The target was an SMP-LTD domain-containing protein from Hamiltosporidium, possibly a single domain of it: MKITEYTTGYLIPIKISIPLFSFETKFVYNIKSSLNLETFIDILLVEFKSSITRRTIKESSLKNVKELLKYQISHQIHYFNSLINNPRIRDTSYDVPLIISIEKESISIKENIVLPSFINYEIEIFCNDFCIENNVSTEFSGEMSFSLREQIMCFFANISQEMSENTSNVS

The starting binder was a nanobody: QVQLVESGGGLVQAEGSLRLSCLVSGDRFSRSLLGWYRQAPGKQREFVARISSGGETGYADSVRGRFTISKDNSKKTLYLQMGSLQPEDTAVYYCRLVSHRNYWGQGTQVTVSS

This is the structural model for those sequences.
Amino acid sequence: MKITEYTTGYLIPIKISIPLFSFETKFVYNIKSSLNLETFIDILLVEFKSSITRRTIKESSLKNVKELLKYQISHQIHYFNSLINNPRIRDTSYDVPLIISIEKESISIKENIVLPSFINYEIEIFCNDFCIENNVSTEFSGEMSFSLREQIMCFFANISQEMSENTSNVS
Amino acid sequence: QVQLVESGGGLVQAEGSLRLSCLVSGDRFSRSLLGWYRQAPGKQREFVARISSGGETGYADSVRGRFTISKDNSKKTLYLQMGSLQPEDTAVYYCRLVSHRNYWGQGTQVTVSS
Repeated sequence: MKITEYTTGYLIPIKISIPLFSFETKFVYNIKSSLNLETFIDILLVEFKSSITRRTIKESSLKNVKELLKYQISHQIHYFNSLINNPRIRDTSYDVPLIISIEKESISIKENIVLPSFINYEIEIFCNDFCIENNVSTEFSGEMSFSLREQIMCFFANISQEMSENTSNVS
Repeated sequence: QVQLVESGGGLVQAEGSLRLSCLVSGDRFSRSLLGWYRQAPGKQREFVARISSGGETGYADSVRGRFTISKDNSKKTLYLQMGSLQPEDTAVYYCRLVSHRNYWGQGTQVTVSS
């Protein structure tokens, strides 16, 4: 399914954790695909069910897990959307220090790079090109793109926190 | 592998217009994030405008409404249409293809006289 051109810059890294069931997962979510939220939840429920070792789970517990997934996803969507739409982040190009790290079997690549913060719109294309240029299987581009998106969001969060701390700090 | 060549700079009077071009070699033009930056004497290089592979644009506050970034995939050329130019726009303008290999042009001088 083709994603519209102006939605590519709205991909955010989502992390899910349900410690009671030792369930953790992560994925990239398109903020503008609100119609797809229920689809993501259903996919996560299938992944959750396959990750537990018990034969059965109560319907009430499964319903509670579904509500927790919806809550965690919605909370992160709101948080990341507020960061991306902050004028100081949206309208300013920052040089973001990033680490590319691929550590699999016979492959070990670690590179420190600096990219403009607006690369956020094209991270998946960047990662695919990086894999091709370095003779690495493009199956790793997904992990790389998630990692780079996390690093960029952390950079944005630190900028936002620094501004708040500078305003509220008593020195 | 990738080379970028700016052109179209020059001397122009305030309130004038100028169109910069950037010819990009190689196969990556249409799928790459492209941008214009500028550097005035004694200042750091600053962001001016960007255009995504899909055509989404963004601008620095100082140029929004006066400058327009565009591209022509068939000619592998990036453009910056600059209008309502002011002396503060005087700088060397650089085009960039965003990559981990840092592809920059050599720059073209724009000078706006008062």

Both chains are numbered sequentially, without an antibody scheme. Nothing was measured experimentally; all structures and binding outcomes were computed.

The site joined a hydrophobic patch, target P116, F118 and I119, to an acidic helix bearing E122, D129 and E133. Binder L33, Y37, F47, R50, R96 and V98 covered the patch. Along the helix, binder S52 and S53 met target E122, while the binder's R28, R31 and R101 formed salt bridges with the other two acids. Each trial mutated the best design so far, called the parent.

The first trial, N102F in CDR3, gave a far poorer predicted binder. The asparagine had only grazed target V114, and the mutant could not be placed reliably on the target. A bulky ring may have been hard to accommodate, but so slight a contact did not explain the size of the loss.

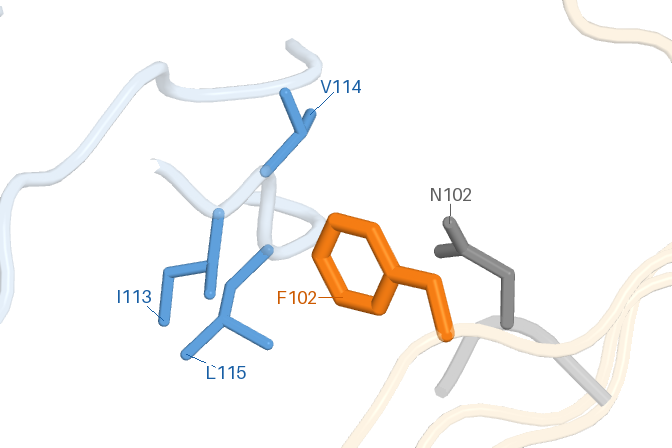
N102F near target I113, V114 and L115, with the old side chain gray, the new one orange and target residues blue. Each close-up shows one of several predicted models, with close polar atoms joined by dashes; some don't hold up in repeat predictions, and the text doesn't count them.

R31M, in CDR1, was predicted to weaken binding greatly. The arginine had formed a salt bridge with target D129, which methionine, long but uncharged, cannot make. No dependable pose emerged, so the missing charge pair remained only a likely cause.

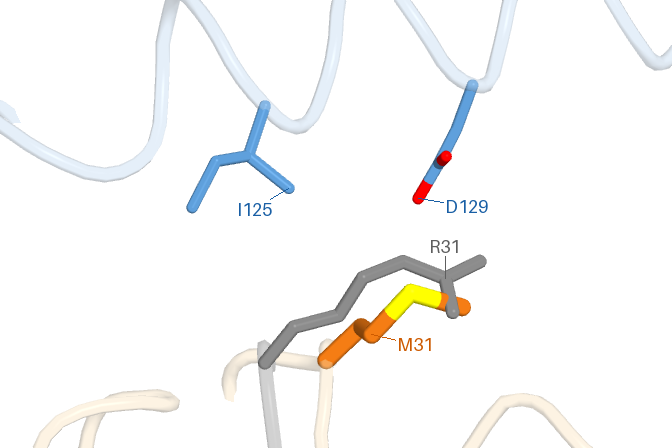
R31M beside target I125 and D129.

S52H, in CDR2, made a better predicted binder and became the parent. Serine had rested against target E122 alone. Histidine kept that contact, added a hydrogen bond to the same glutamate and reached target F118 and Y121. Its ring, both aromatic and polar, apparently suited a spot where an acid lay beside two aromatic residues. The gain came even though binder Y37 lost its contact with target F118, and binder R50 its packing against target Y121. A potentially repulsive approach between binder D61 and target D91 also disappeared.

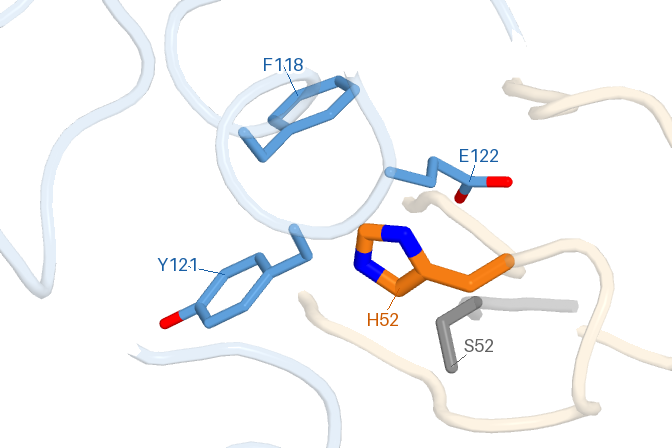
S52H with target F118, Y121 and E122.

Together, the CDR2 mutations R50L and S53Y were predicted to weaken binding severely. In the parent, R50 lay against target F118, and S53 hydrogen-bonded to target E122 through both backbone and side chain. Leucine shortened the first side chain and tyrosine may have crowded the helix, but without a credible pose neither could be singled out.

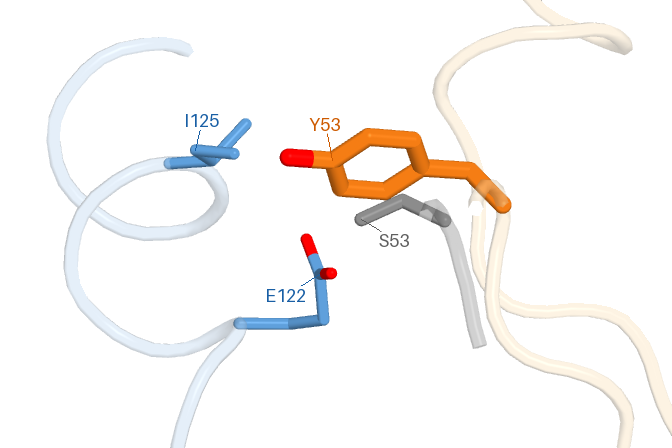
S53Y beside target E122 and I125.

Pairing R31P in CDR1 with N102D in CDR3 produced a much poorer predicted binder, whose placement was uncertain. Proline removed the charge that had paired with target D129 and may also have distorted the loop. Binder N102 had no stable contact in the parent. The result resembled that of R31M, although this trial did not separate its two mutations.

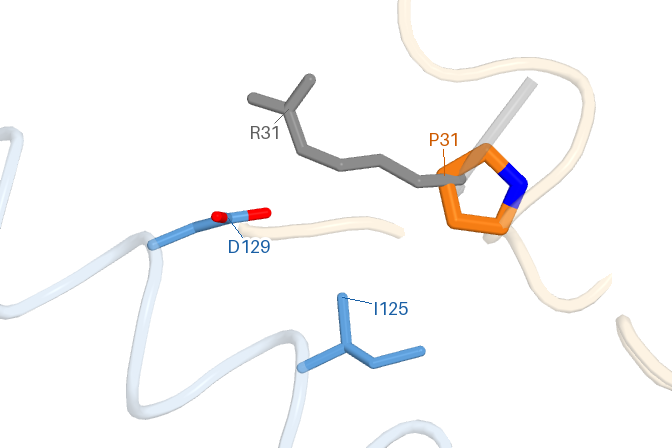
R31P near target I125 and D129.

With R50N and H52K in CDR2, binding was predicted to weaken. Asparagine still touched target F118, but lysine retained only Y121 of the histidine's three target partners. Despite its positive charge, it formed no salt bridge with target E122. The nanobody shifted, gaining salt bridges elsewhere while its H100 lost packing against target F126 and a hydrogen bond to target E133. A complementary charge seemed no substitute for a fitting shape.

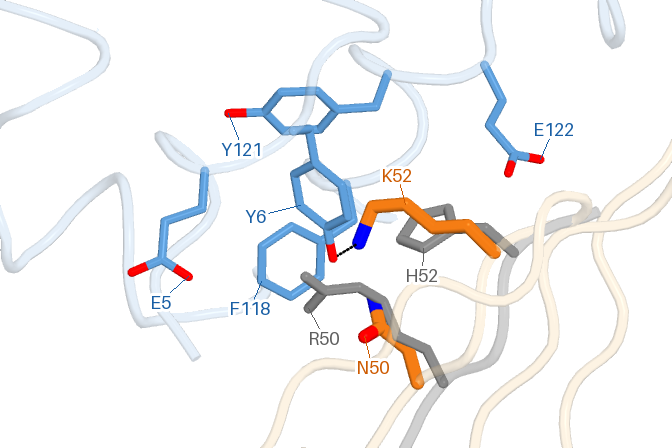
R50N and H52K with target F118, Y121 and E122.

The next trial combined the reversion H52S with T57P, also in CDR2, and yielded a poorer predicted binder. Serine scarcely reached target E122 and lost both aromatic partners, while neither residue at binder position 57 made a lasting contact. A salt bridge from binder R96 to target D95 appeared in the shifted pose, but evidently did not compensate.

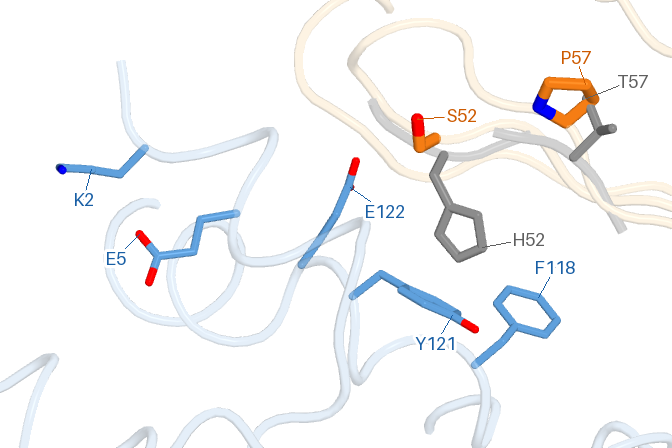
H52S and T57P with target K2, E5, F118, Y121 and E122.

G58N in CDR2 and N102Y in CDR3 were jointly predicted to weaken binding sharply. Neither position had engaged the target steadily, and the mutant found no convincing pose, so contacts offered no explanation. The outcome echoed the earlier aromatic substitution at 102, though replacing a flexible glycine could also have mattered.

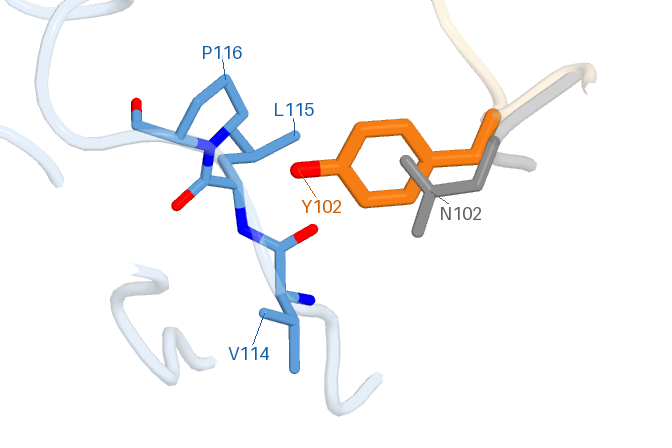
N102Y, overlaid on the parent's pose, near target V114, L115 and P116.

A design carrying E56Y in CDR2 and R101M in CDR3 was a far poorer predicted binder, with no well-defined pose. Binder E56 had merely brushed target T8, and R101 no longer held its initial salt bridge steadily. Removing a positive charge near the acidic helix may have hurt, but direct contacts did not account for the result.

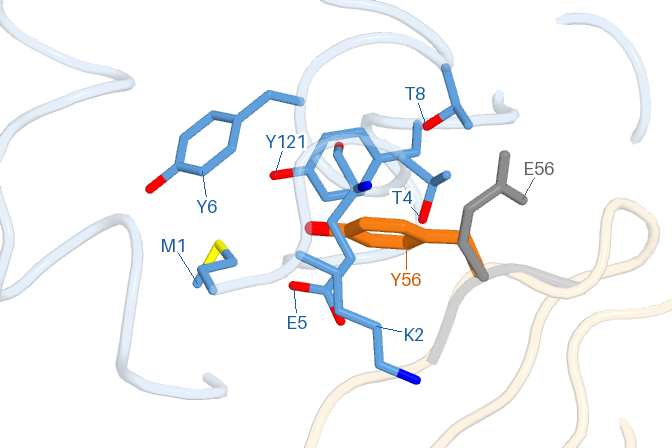
E56Y, overlaid on the parent's pose, near target Y6, T8 and Y121.

On its own, H52A was predicted to weaken binding. Alanine lost the packing against target F118 and Y121 and the hydrogen bond to target E122, which it only just touched. Binder R50 regained its contact with target Y121 without making up the difference. This single mutation supported the inference that the histidine ring itself was useful, beyond the mere removal of serine.

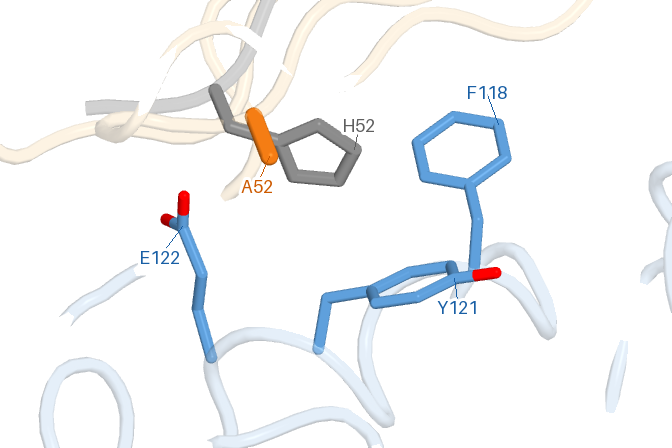
H52A with target F118, Y121 and E122.

R50K with G58S, both in CDR2, gave a poorer predicted binder. Lysine preserved the contact with target F118, and serine found no steady partner. The pose nevertheless moved: binder R96 paired with target D95, and binder H100 exchanged its packing against target F126 and hydrogen bond to E133 for contact with D129. Either mutation could have caused the movement.

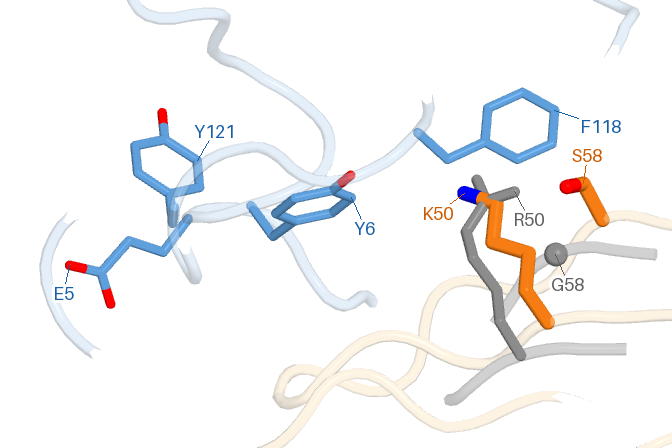
R50K and G58S with target E5, Y6, F118 and Y121.

T57R left predicted binding essentially unchanged, and the parent was retained. Neither threonine nor arginine held a contact from this CDR2 position, which probably explained the tolerance. New packing of binder E56 against target Y6, and binder H100 against target I113, brought no net benefit.

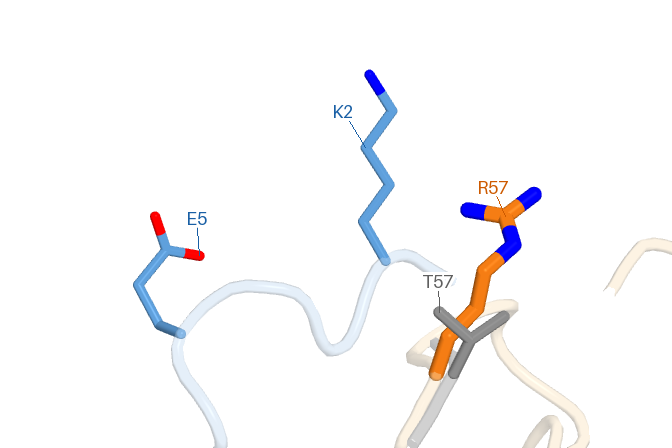
T57R near target K2 and E5.

At the adjacent position, G58F was predicted to weaken binding greatly. Like glycine, phenylalanine made no persistent target contact, yet the nanobody moved, rearranging the contacts of its R96 and H100 as in the trial containing G58S. The effect thus seemed indirect, perhaps because CDR2 needed glycine's small size or backbone freedom.

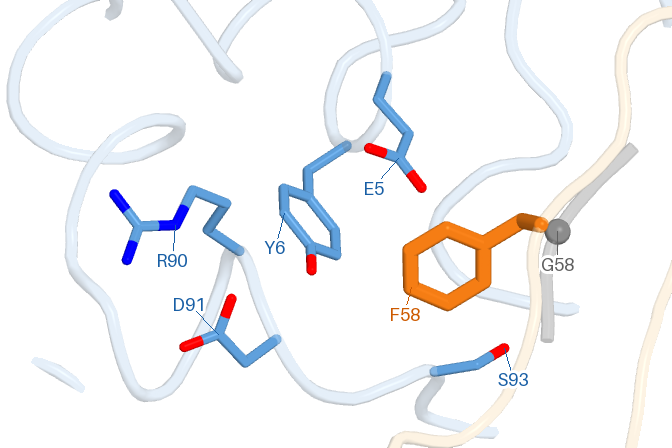
G58F near target E5, Y6, R90, D91 and S93.

Combining H52S with N102D resulted in a poorer predicted binder. Serine again gave up the histidine's aromatic contacts and hydrogen bond, while aspartate only skimmed target V114. Binder R96 gained the bridge to target D95, and binder H100 slipped from target F126 toward D129. Losing histidine was a plausible cause, leaving the aspartate's own effect unresolved.

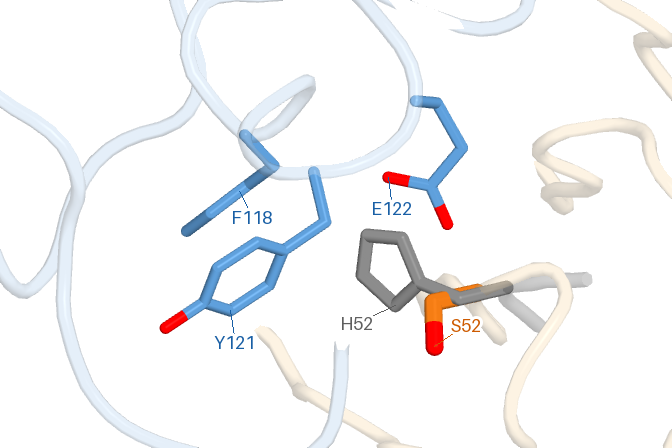
H52S with target F118, Y121 and E122.

S53V in CDR2 and V98I in CDR3 were together predicted to strengthen binding, and both passed into the parent. Valine surrendered the serine's side-chain hydrogen bond to target E122, but kept the backbone bond and gained contact with target I125. Isoleucine, one carbon larger than the valine it replaced, stayed on target P116 and extended to F118. Both added hydrophobic contact with little extra bulk, and either or both could have supplied the gain.

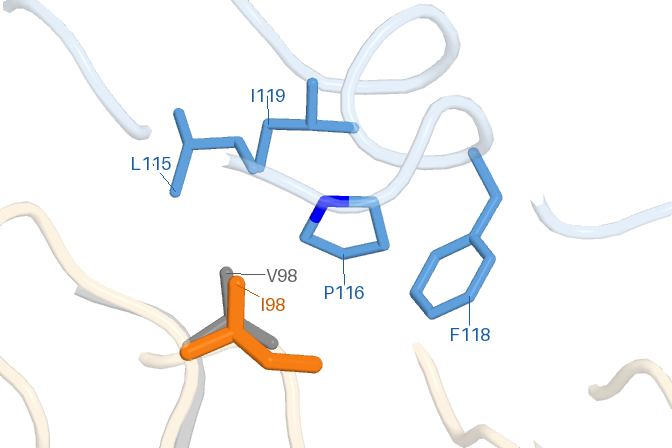
V98I with target L115, P116, F118 and I119.

Introduced alone into this parent, N102D gave a better predicted binder and was carried forward. The aspartate itself made only glancing contact with target V114, but the pose adjusted. Binder R96 formed a salt bridge with target D95, binder R31 settled against target I125, and binder V53 against target E122. Meanwhile, binder H52 released target Y121, and binder I98 released target F118. The benefit appeared indirect, and the R96 bridge could hardly be the whole reason, having also arisen in poorer predicted binders. Earlier, the accompanying mutations may have masked the aspartate's value, or it may have depended on the new parent.

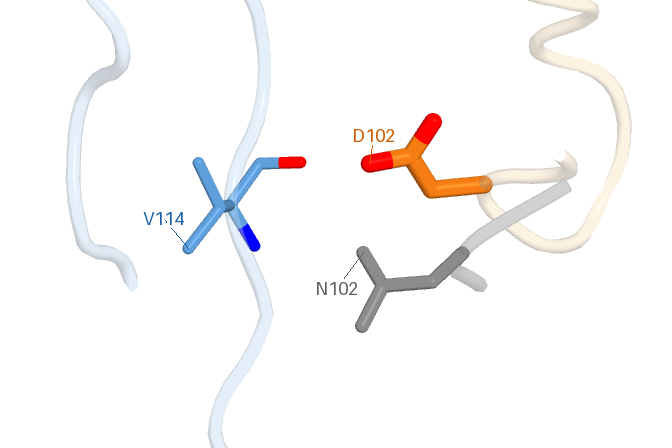
N102D near target V114, with the earlier binder overlaid on the mutant's pose.

L33D in CDR1, accompanied by S99A in CDR3, was predicted to weaken binding drastically and left no trustworthy pose. Leucine had nestled against target F118, I119 and E122, whereas serine had hardly touched target F126. Aspartate would put a negative charge against hydrophobic residues and beside another acid, making it the likelier cause, though it was not tested alone.

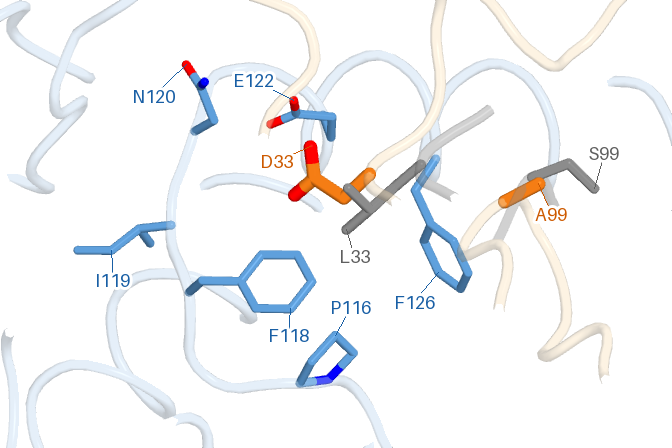
L33D and S99A with target F118, I119, E122 and F126.

R31K kept the positive charge in CDR1 but made a poorer predicted binder. Arginine had lain along target I125 while bridging to D129, and lysine made only marginal contact with either. Arginine's longer reach and broad guanidinium group probably mattered as well as its charge.

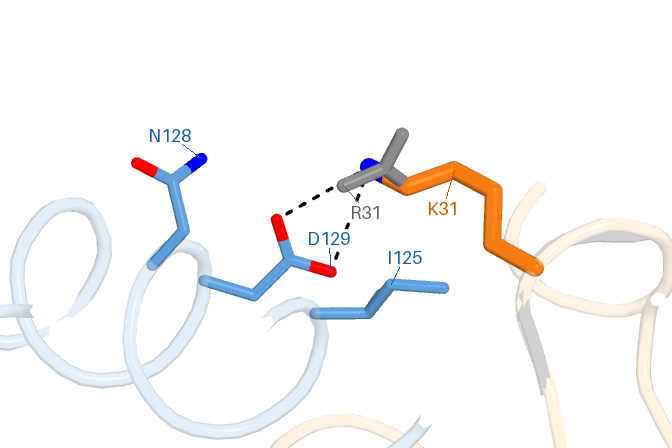
R31K beside target I125, N128 and D129.

The best design carried S52H, S53V, V98I and N102D, and was a far better predicted binder than the starting nanobody, with a confidently modelled interface: QVQLVESGGGLVQAEGSLRLSCLVSGDRFSRSLLGWYRQAPGKQREFVARIHVGGETGYADSVRGRFTISKDNSKKTLYLQMGSLQPEDTAVYYCRLISHRDYWGQGTQVTVSS

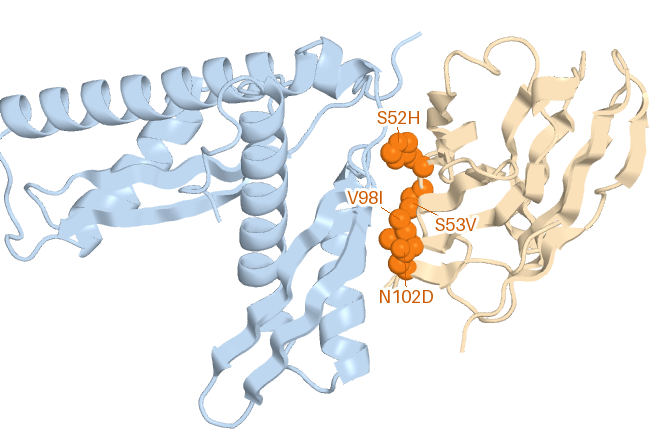
The final complex, with the target pale blue, the binder pale orange and the mutated side chains as orange spheres.

Against this target, the predictions favored a binder that covered the hydrophobic patch while meeting the helix's acids with well-fitted polar groups. Binder L33, F47, R50 and I98 covered the region around target P116 and F118. Histidine at binder position 52 linked target F118 to E122, and arginine at 31 spanned target I125 and D129, supported by the salt bridges of the unmutated binder R28 and R96. Valine at 53 and isoleucine at 98 were favored as a pair, as were glycine at 58 and, in the final background, aspartate at 102.

The predictions disfavored replacing binder R31, even with lysine, shrinking H52, or placing phenylalanine at 58 or 102. Paired mutations also cautioned, less conclusively, against an acid at 33, a large ring at 53 and the loss of R50.